Engineer: What surface does the nanobody cover on our target, 4a-hydroxytetrahydrobiopterin dehydratase from Wallemia ichthyophaga?

Analyst: A patch of helices and loops with a little strand, mixing charged, polar and hydrophobic side chains. Every structure and binding outcome here comes from computational prediction, not from measurement.

Engineer: The target sequence is: MAEIIPKLENYKQRDNSIERLYTFKGFRGAVKFINAVADECVKHNHHPTITNMYGHVRLNWLTHSTAQAVPGITSKDIELAWECNKAYQTAFGARPYNDRERELEGM

The starting nanobody, numbered sequentially along its chain, is: QVQLQESGGGLVQPGGSLRLSCAASGDHETEGVHGWYRQSPGKQRELVATIGRDVNRFHVYSVKGRFTISRENAKNAWYLQMNSLKPEDTGVYYCHAGNKGMTHSWGQGTQVTVSS

Predicted complex (target, then binder):
């Protein structure tokens, strides 16, 4: 059995957060994806900054603080980002980056 | 209640390698995302790497390509292989077990010192 290692595909690492742009053919797909993200957030009691502009949805994950005082990127951020990437694989209207988007995301 | 014990820290020259081990005992939940954090002098504790139960790995950019997290679920253990060590990797390394909900478990830490 070949090992499949799901990646944080297209996530960029910031100083204290991870962030990905998700792209859609239109607004309806973007909004449906946002609702799927919300479902995952409720399950984990943790949520990102969500920025939506038409067919673009940007998720930024970070943890401000915990009882252990560990700010920045935590395992909860990583786990939710992985779940959202899985949800995107079958998301209505999902599409790959075009050339301009790849350039703007530093690819 | 889970108890975590780190091992494998020490003093090493730049370019050297160390392998950290974390052993979990007690009522450990193996379904969580586990990880390694470090605290350098004068800095806050920061994430180094995480691993999920499906072997999904994440490494922060500063260690990507040099460090590798791995997991042995049968032994309730996870590891951090640290290669090409640099002086800036110096710090106390903590293993971390993520549990469902808001509960986190931490080890007591193991010192890693990279110096000539």
């Amino acid at each position: 059995m070949a090992e499949i290692i799901p990646k944080l595909e297209n996530y960029k690492q910031r100083d204290n957060s991870i962030e990905r742009l998700y792209t859609f053919k239109g607004f309806r797909g973007a909004v449906k994806f946002i609702n799927a993200v919300a479902d995952e957030c409720v399950k984990h009691n943790h949520h990102p900054t969500i920025t939506n502009m038409y067919g673009h949805v940007r998720l930024n994950w970070l943890t401000h603080s915990t009882a252990q005082a560990v700010p920045g990127i935590t395992s909860k951020d990583i786990e939710l980002a992985w779940e959202c990437n899985k949800a995107y694989q079958t998301a209505f209207g999902a599409r790959p980056y075009n050339d301009r988007e790849r350039e703007l995301e530093g690819m | 209640q889970v108890q975590l014990q780190e091992s494998g820290g020490g003093l090493v020259q730049p370019g050297g390698s160390l392998r950290l081990s974390c052993a979990a005992s007690g009522d450990h939940e193996t379904e969580g995302v586990h990880g390694w954090y470090r605290q350098s002098p004068g800095k806050q504790r920061e994430l180094v790497a995480t691993i999920g139960r499906d072997v999904n790995r994440f490494h922060v950019y500063s260690v990507k390509g040099r460090f590798t997290i791995s997991r042995e679920n049968a032994k309730n253990a996870w590891y951090l292989q640290m290669n090409s060590l640099k002086p800036e990797d110096t710090g106390v390394y903590y293993c971390h077990a993520g549990n469902k909900g808001m509960t986190h478990s931490w080890g007591q830490g193991t010192q890693v010192t990279v110096s000539s």

Each variant is built on the running best and compared with it. If you tried p.Phe58Val in the binder's CDR2, what outcome would you anticipate?

Analyst: A predicted decline. Valine trades an aromatic ring for a small branched group, but neither the starting design nor this variant settles into a reliable pose, so no contact explains the drop.

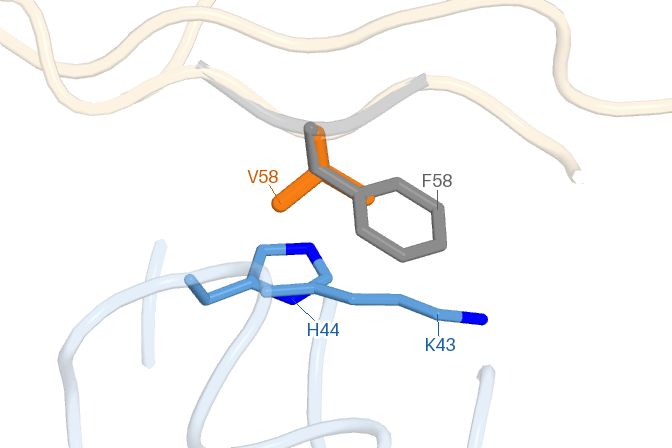
The p.Phe58Val swap with target Lys43 and His44, old binder overlaid on the new pose; in close-ups the old side chain is gray, the new orange and the target blue. In every panel, a dashed line is a polar contact in that particular model; a bond that most other predictions lack is treated as absent in the text.

Engineer: Verdict on p.Ile51Tyr, also in CDR2?

Analyst: Detrimental, as modelled. Tyrosine is bulkier and more polar than isoleucine, but with the binder's placement still uncertain, the cause is unclear.

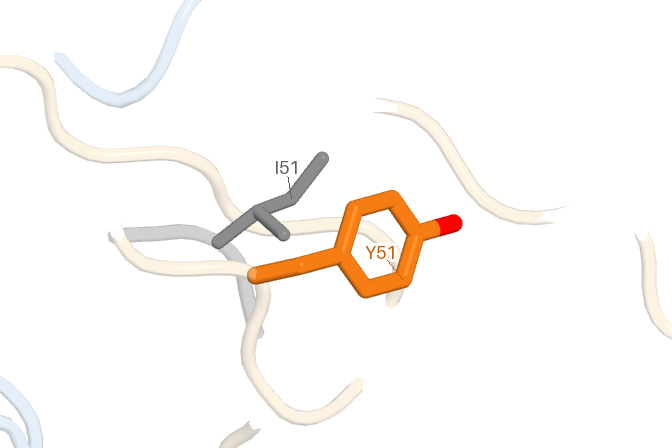
The p.Ile51Tyr swap, with no target residue near enough to draw.

Engineer: In which direction do p.Asn56Leu and p.Phe58Leu together shift affinity?

Analyst: Downward, in the prediction. Two leucines in CDR2 produce no dependable pose, and their effects can't be separated.

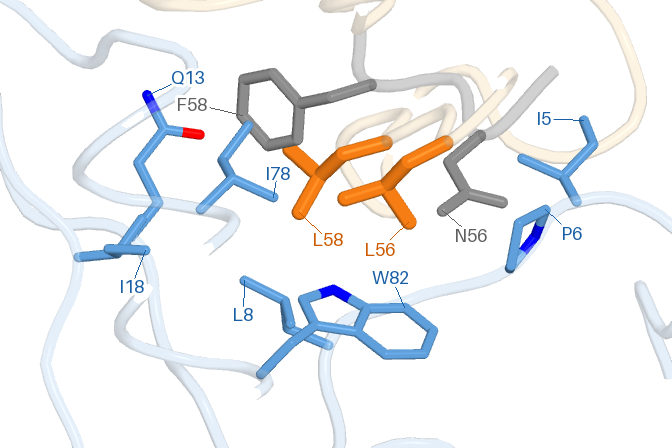
The p.Asn56Leu and p.Phe58Leu swaps, with target residues including Leu8, Ile18, Ile78 and Trp82.

Engineer: What happens to binding if we go with p.Thr50Ile in CDR2?

Analyst: Predicted binding gets weaker. Isoleucine keeps threonine's branching and drops its hydroxyl, though there is no trustworthy interface to show whether that matters.

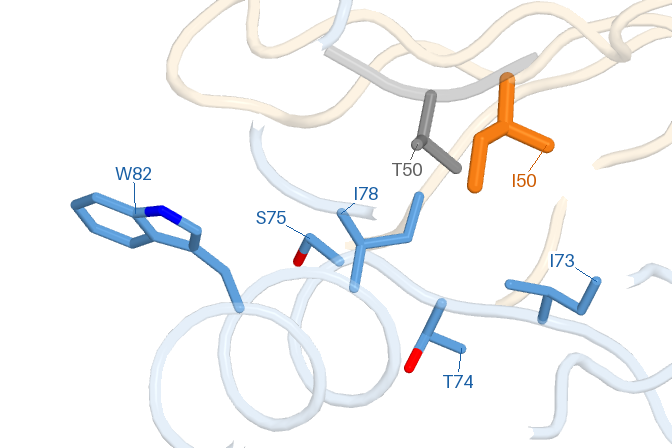
The p.Thr50Ile swap, with target Ile73, Thr74, Ser75, Ile78 and Trp82.

Engineer: Briefly, what is the expected effect of p.Phe58Ile?

Analyst: It is expected to diminish binding. The pose stays unresolved, but as with valine, a branched aliphatic group seems a poor substitute for the ring.

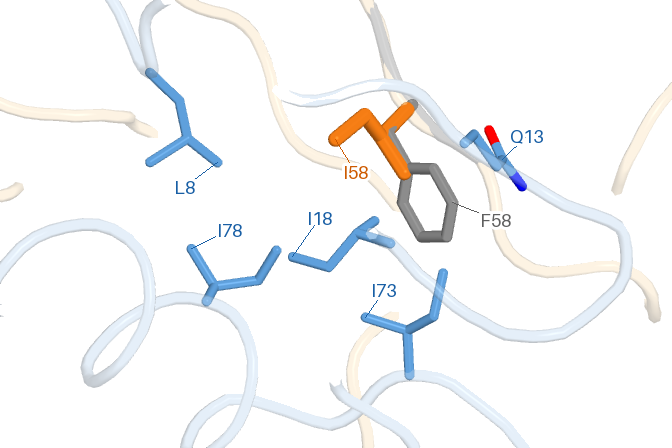
The p.Phe58Ile swap with target Leu8, Gln13, Ile18, Ile73 and Ile78, old binder overlaid on the new pose.

Engineer: What would you anticipate from p.Gly101Ala in CDR3?

Analyst: Essentially no predicted change. The extra methyl group leaves the placement as uncertain as before, and the starting design remains the running best.

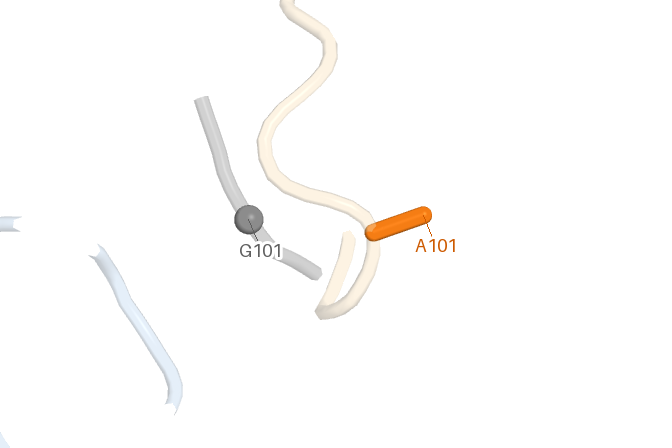
The p.Gly101Ala swap, old binder overlaid on the new pose, with no target residue near enough to draw.

Engineer: Verdict on p.Gly52Val with p.Val55Gly, both in CDR2?

Analyst: Beneficial, as computed, and a credible pose emerges. The binder's new Val52 rests against the target's Trp82, while its Gly55 holds no lasting contact. Valine offers a hydrophobic surface that suits an indole ring, and glycine may let the loop bend into place. Since they arrive together, neither gets sole credit. Both carry forward in the running best.

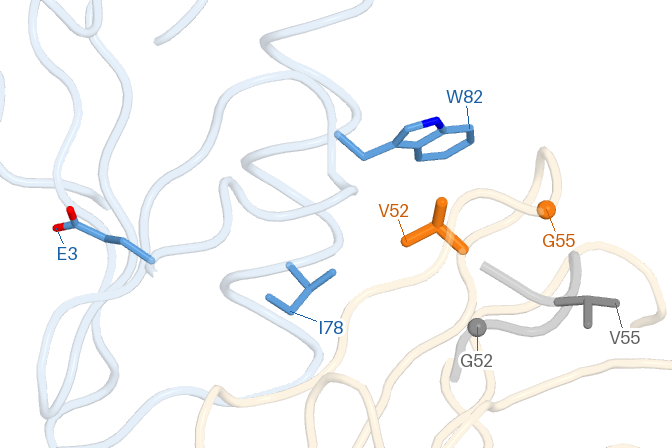
The p.Gly52Val and p.Val55Gly swaps, with target Glu3, Ile78 and Trp82.

Engineer: Which way does p.Asn56Pro, in the same loop, move affinity?

Analyst: Upward; predicted affinity rises. The binder's Asn56 only grazes target Lys7, Leu8 and Trp82, whereas proline nestles against them. Binder Val33 and Thr50 also close in on target Ser75, and binder Arg57 on target Ile5, although binder Arg53 and Asp54 stop pressing on the target's Trp82. Proline's nonpolar ring plausibly suits that spot while steadying the backbone. It joins the running best.

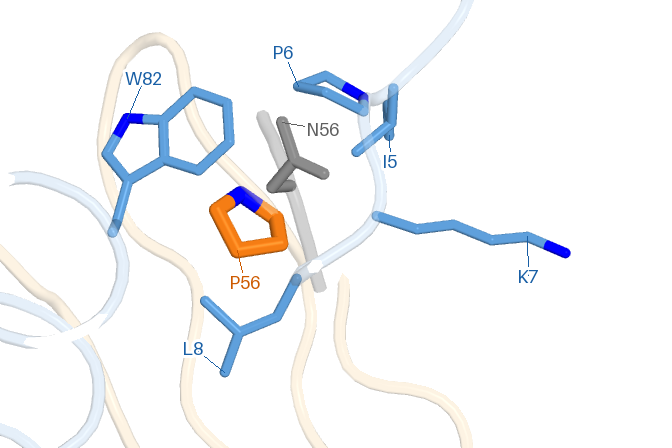
The p.Asn56Pro swap, with target Ile5, Pro6, Lys7, Leu8 and Trp82.

Engineer: What happens with p.Gly55Asn next door?

Analyst: Modelled binding weakens. The binder's Gly55 now brushes target Ile5, Pro6 and Trp82; asparagine keeps no stable contact, and the binder repositions. Its Arg57 gains a salt bridge to target Glu79, plus packing and a backbone hydrogen bond with target Trp82. But binder Tyr37 and Thr50 lose their hydrogen bonds to target Ser75, and that threonine comes away from target Ile78. The new contacts apparently don't repay those losses.

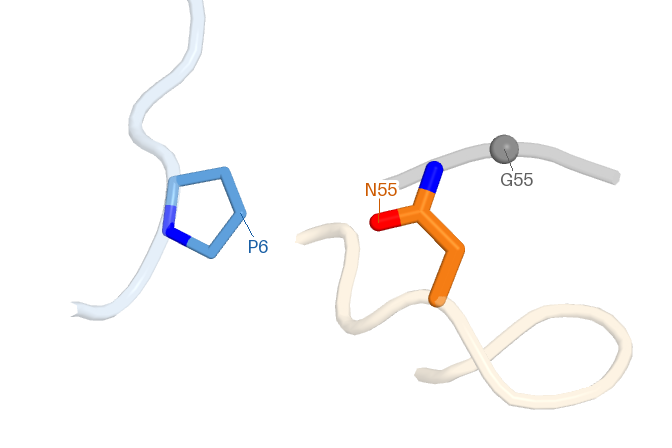
The p.Gly55Asn swap with target Pro6, old binder overlaid on the new pose.

Engineer: What is the expected effect of p.Val33Ile in CDR1 together with p.Phe58Leu?

Analyst: They are expected to diminish binding sharply. In the running best, Val33 lies against target Ser75, and Phe58 sits among target Gln13, Ile18, Ile73 and Ile78. The variant has no reliable pose at all. Isoleucine might crowd the serine, or leucine might underfill that largely hydrophobic pocket; this pairing can't distinguish the two.

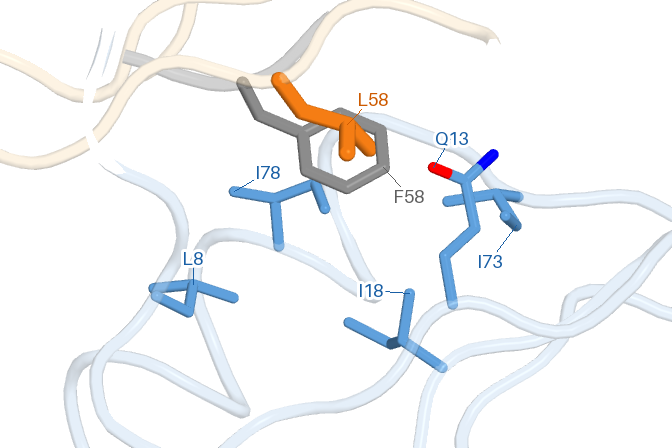
The p.Phe58Leu swap, with target Leu8, Gln13, Ile18, Ile73 and Ile78.

Engineer: What would you anticipate from p.Phe58Ile combined with p.His104Tyr in CDR3?

Analyst: A steep predicted decline. The binder's Tyr104 leans on target Lys76, which histidine only skims. Its Ile58, however, keeps only target Ile78 of the ring's partners and picks up Leu8. The pose moves, binder Val33 and Thr50 stop packing against target Ser75, and binder His59 loses its backbone hydrogen bond to target Gln13. Losing the ring is the likelier cause, given isoleucine's earlier result, but the tyrosine's share is unknown.

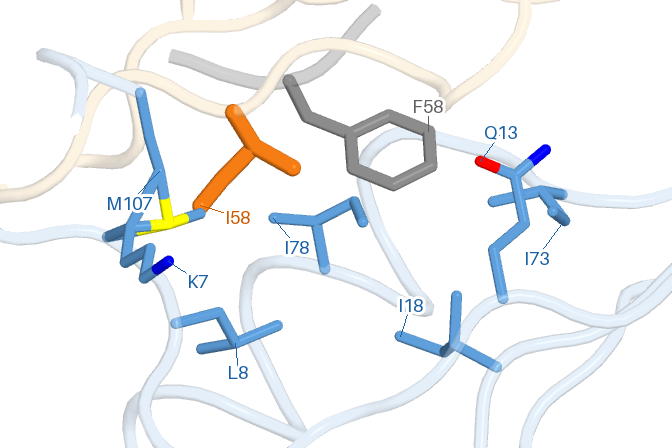
The p.Phe58Ile swap, with target residues including Leu8, Gln13, Ile18, Ile73 and Ile78.

Engineer: Verdict on p.Asp54Thr in CDR2?

Analyst: Neutral in the prediction. Aspartate and threonine both make only glancing contact with target Pro6 and Trp82, so the charge seems to matter little at this edge. The running best keeps Asp54.

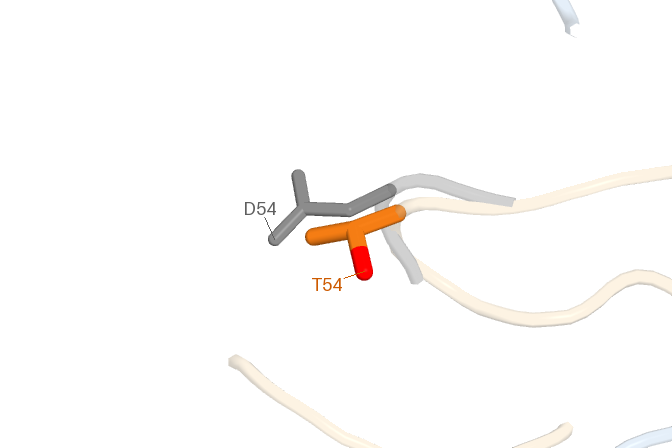
The p.Asp54Thr swap, with no target residue near enough to draw.

Engineer: Predict the direction for p.Pro56Tyr with p.Phe58Glu.

Analyst: Far downward for computed affinity, and the pose is no longer dependable. The binder gives up proline's fit against target Lys7, Leu8 and Trp82, along with phenylalanine's in its pocket. Tyrosine may be too large, and a carboxylate would be costly to bury among the target's isoleucines. Either or both could be responsible.

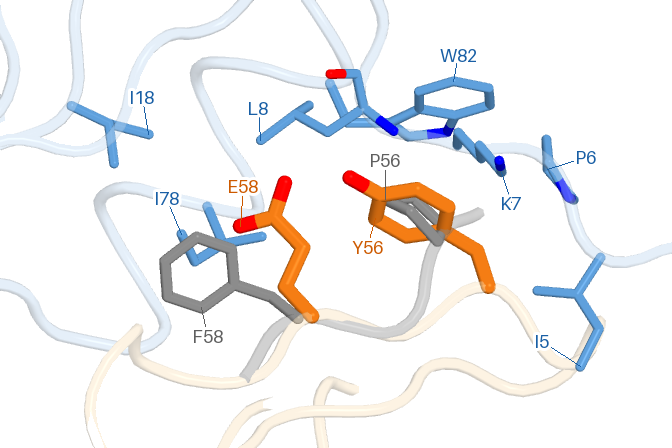
The p.Pro56Tyr and p.Phe58Glu swaps, variant overlaid on the earlier pose, with target residues including Lys7, Leu8, Ile18, Ile78 and Trp82.

Engineer: What happens if we go with p.Gly55Asp?

Analyst: Binding is predicted to weaken. Aspartate replaces glycine's light contacts with a salt bridge to target Lys7, but the binder shifts. Its Arg57 pairs with target Glu79 and lies against target Trp82. Meanwhile binder Thr50 loses its hydrogen bond to target Ser75 and its contact with target Ile78, and binder Pro56 lifts off the lysine. This resembles the asparagine result, suggesting that the loop needs glycine's small size or backbone freedom.

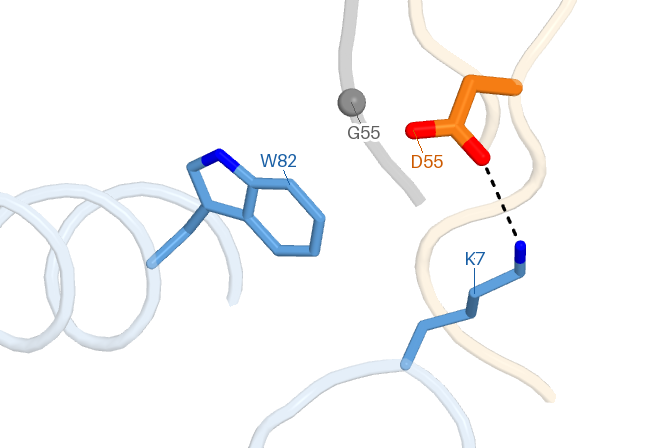
The p.Gly55Asp swap with target Lys7 and Trp82, old binder overlaid on the new pose.

Engineer: And the expected effect of p.Phe58Thr alone?

Analyst: It is expected to diminish binding greatly. This single swap removes the ring from among target Gln13, Ile18, Ile73 and Ile78, and no convincing pose survives. Threonine is probably too small and polar for the pocket. Together with the valine and isoleucine results, that points to the ring as an anchor.

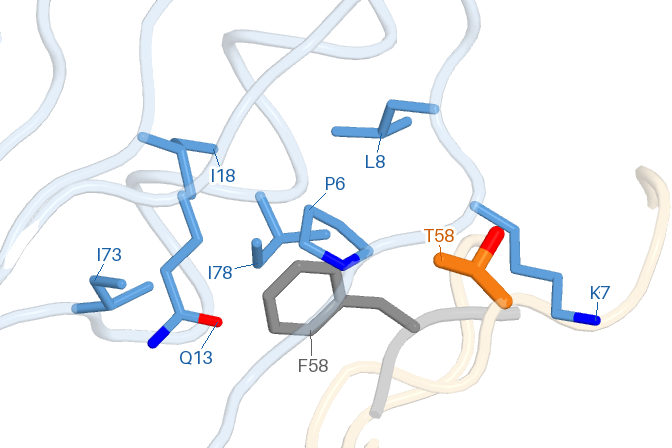
The p.Phe58Thr swap, with target residues including Gln13, Ile18, Ile73 and Ile78.

Engineer: What outcome would you anticipate from p.Gly32Arg in CDR1?

Analyst: A predicted improvement. Glycine scarcely reaches target Glu79, while arginine lies along it and forms salt bridges with both Glu79 and Glu83 on the target's helix. It also comes near the like-charged target Lys86, which may offset some of the benefit. The gain could come from charge pairing or simply from having a side chain there. Arg32 enters the running best.

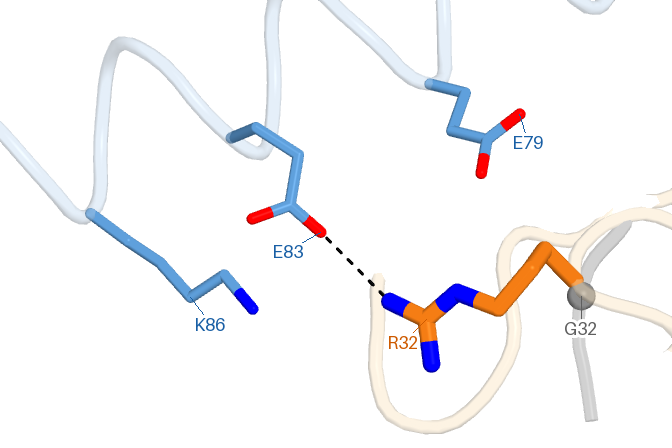
The p.Gly32Arg swap, with target Glu79, Glu83 and Lys86.

Engineer: Verdict on p.Arg32Met?

Analyst: Neutral, as modelled. Methionine loses the salt bridges, escapes the repulsion from target Lys86 and only brushes target Glu79. The salt bridges therefore seem dispensable, and the contacts don't fully explain the tie. Perhaps either long side chain steadies the loop better than glycine. The running best keeps arginine.

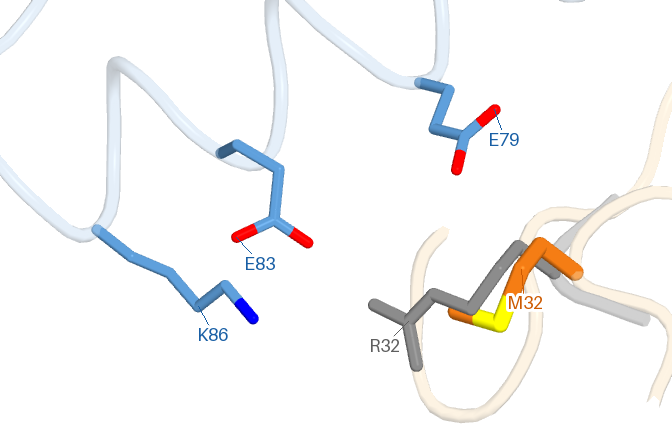
The p.Arg32Met swap, with target Glu79, Glu83 and Lys86.

Engineer: Which design is best overall?

Analyst: The one carrying p.Gly32Arg, p.Gly52Val, p.Val55Gly and p.Asn56Pro. It is predicted to bind far better than the starting design, though confidence in its interface is only moderate.

Its sequence is: QVQLQESGGGLVQPGGSLRLSCAASGDHETERVHGWYRQSPGKQRELVATIVRDGPRFHVYSVKGRFTISRENAKNAWYLQMNSLKPEDTGVYYCHAGNKGMTHSWGQGTQVTVSS

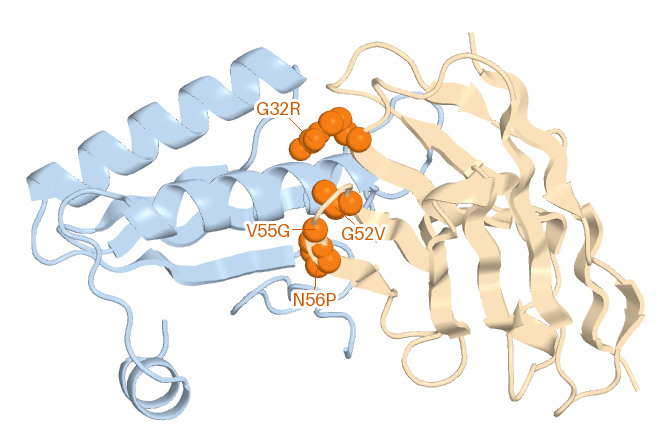
The whole final complex, with the target pale blue, the binder pale orange and side chains that differ from the start as orange spheres.

Engineer: So what does this target want from a binder?

Analyst: The predictions favor a compact hydrophobic fit, supplied mainly by CDR2. The binder's Phe58 fills the pocket of target Gln13, Ile18, Ile73 and Ile78, and every variant replacing it fares worse, although no other aromatic is tested. Binder Pro56 sets a small rigid ring against target Lys7, Leu8 and Trp82. Binder Val52 adds a small hydrophobic group against target Ile78, Glu79 and Trp82, and position 55 does best as glycine.

Polar contacts surround that core. Binder Tyr37 and Thr50 offer hydroxyls that hydrogen-bond to target Ser75, with binder Val33 packed alongside. Binder His59 and Tyr61 make backbone hydrogen bonds to target Gln13. The framework also contributes Leu47 against target Ile73 and Thr74, and Gln44 against target Gln68, though neither is varied. At binder position 32, facing the target's glutamates, a long side chain is favored, and it need not be charged.

The predictions argue against shrinking the binder's Phe58 or making it polar, removing its Thr50 hydroxyl, and putting tyrosine at its position 51. They also disfavor asparagine or aspartate at position 55, where the salt bridges gained come at the cost of the binder's hydrogen bonding to target Ser75.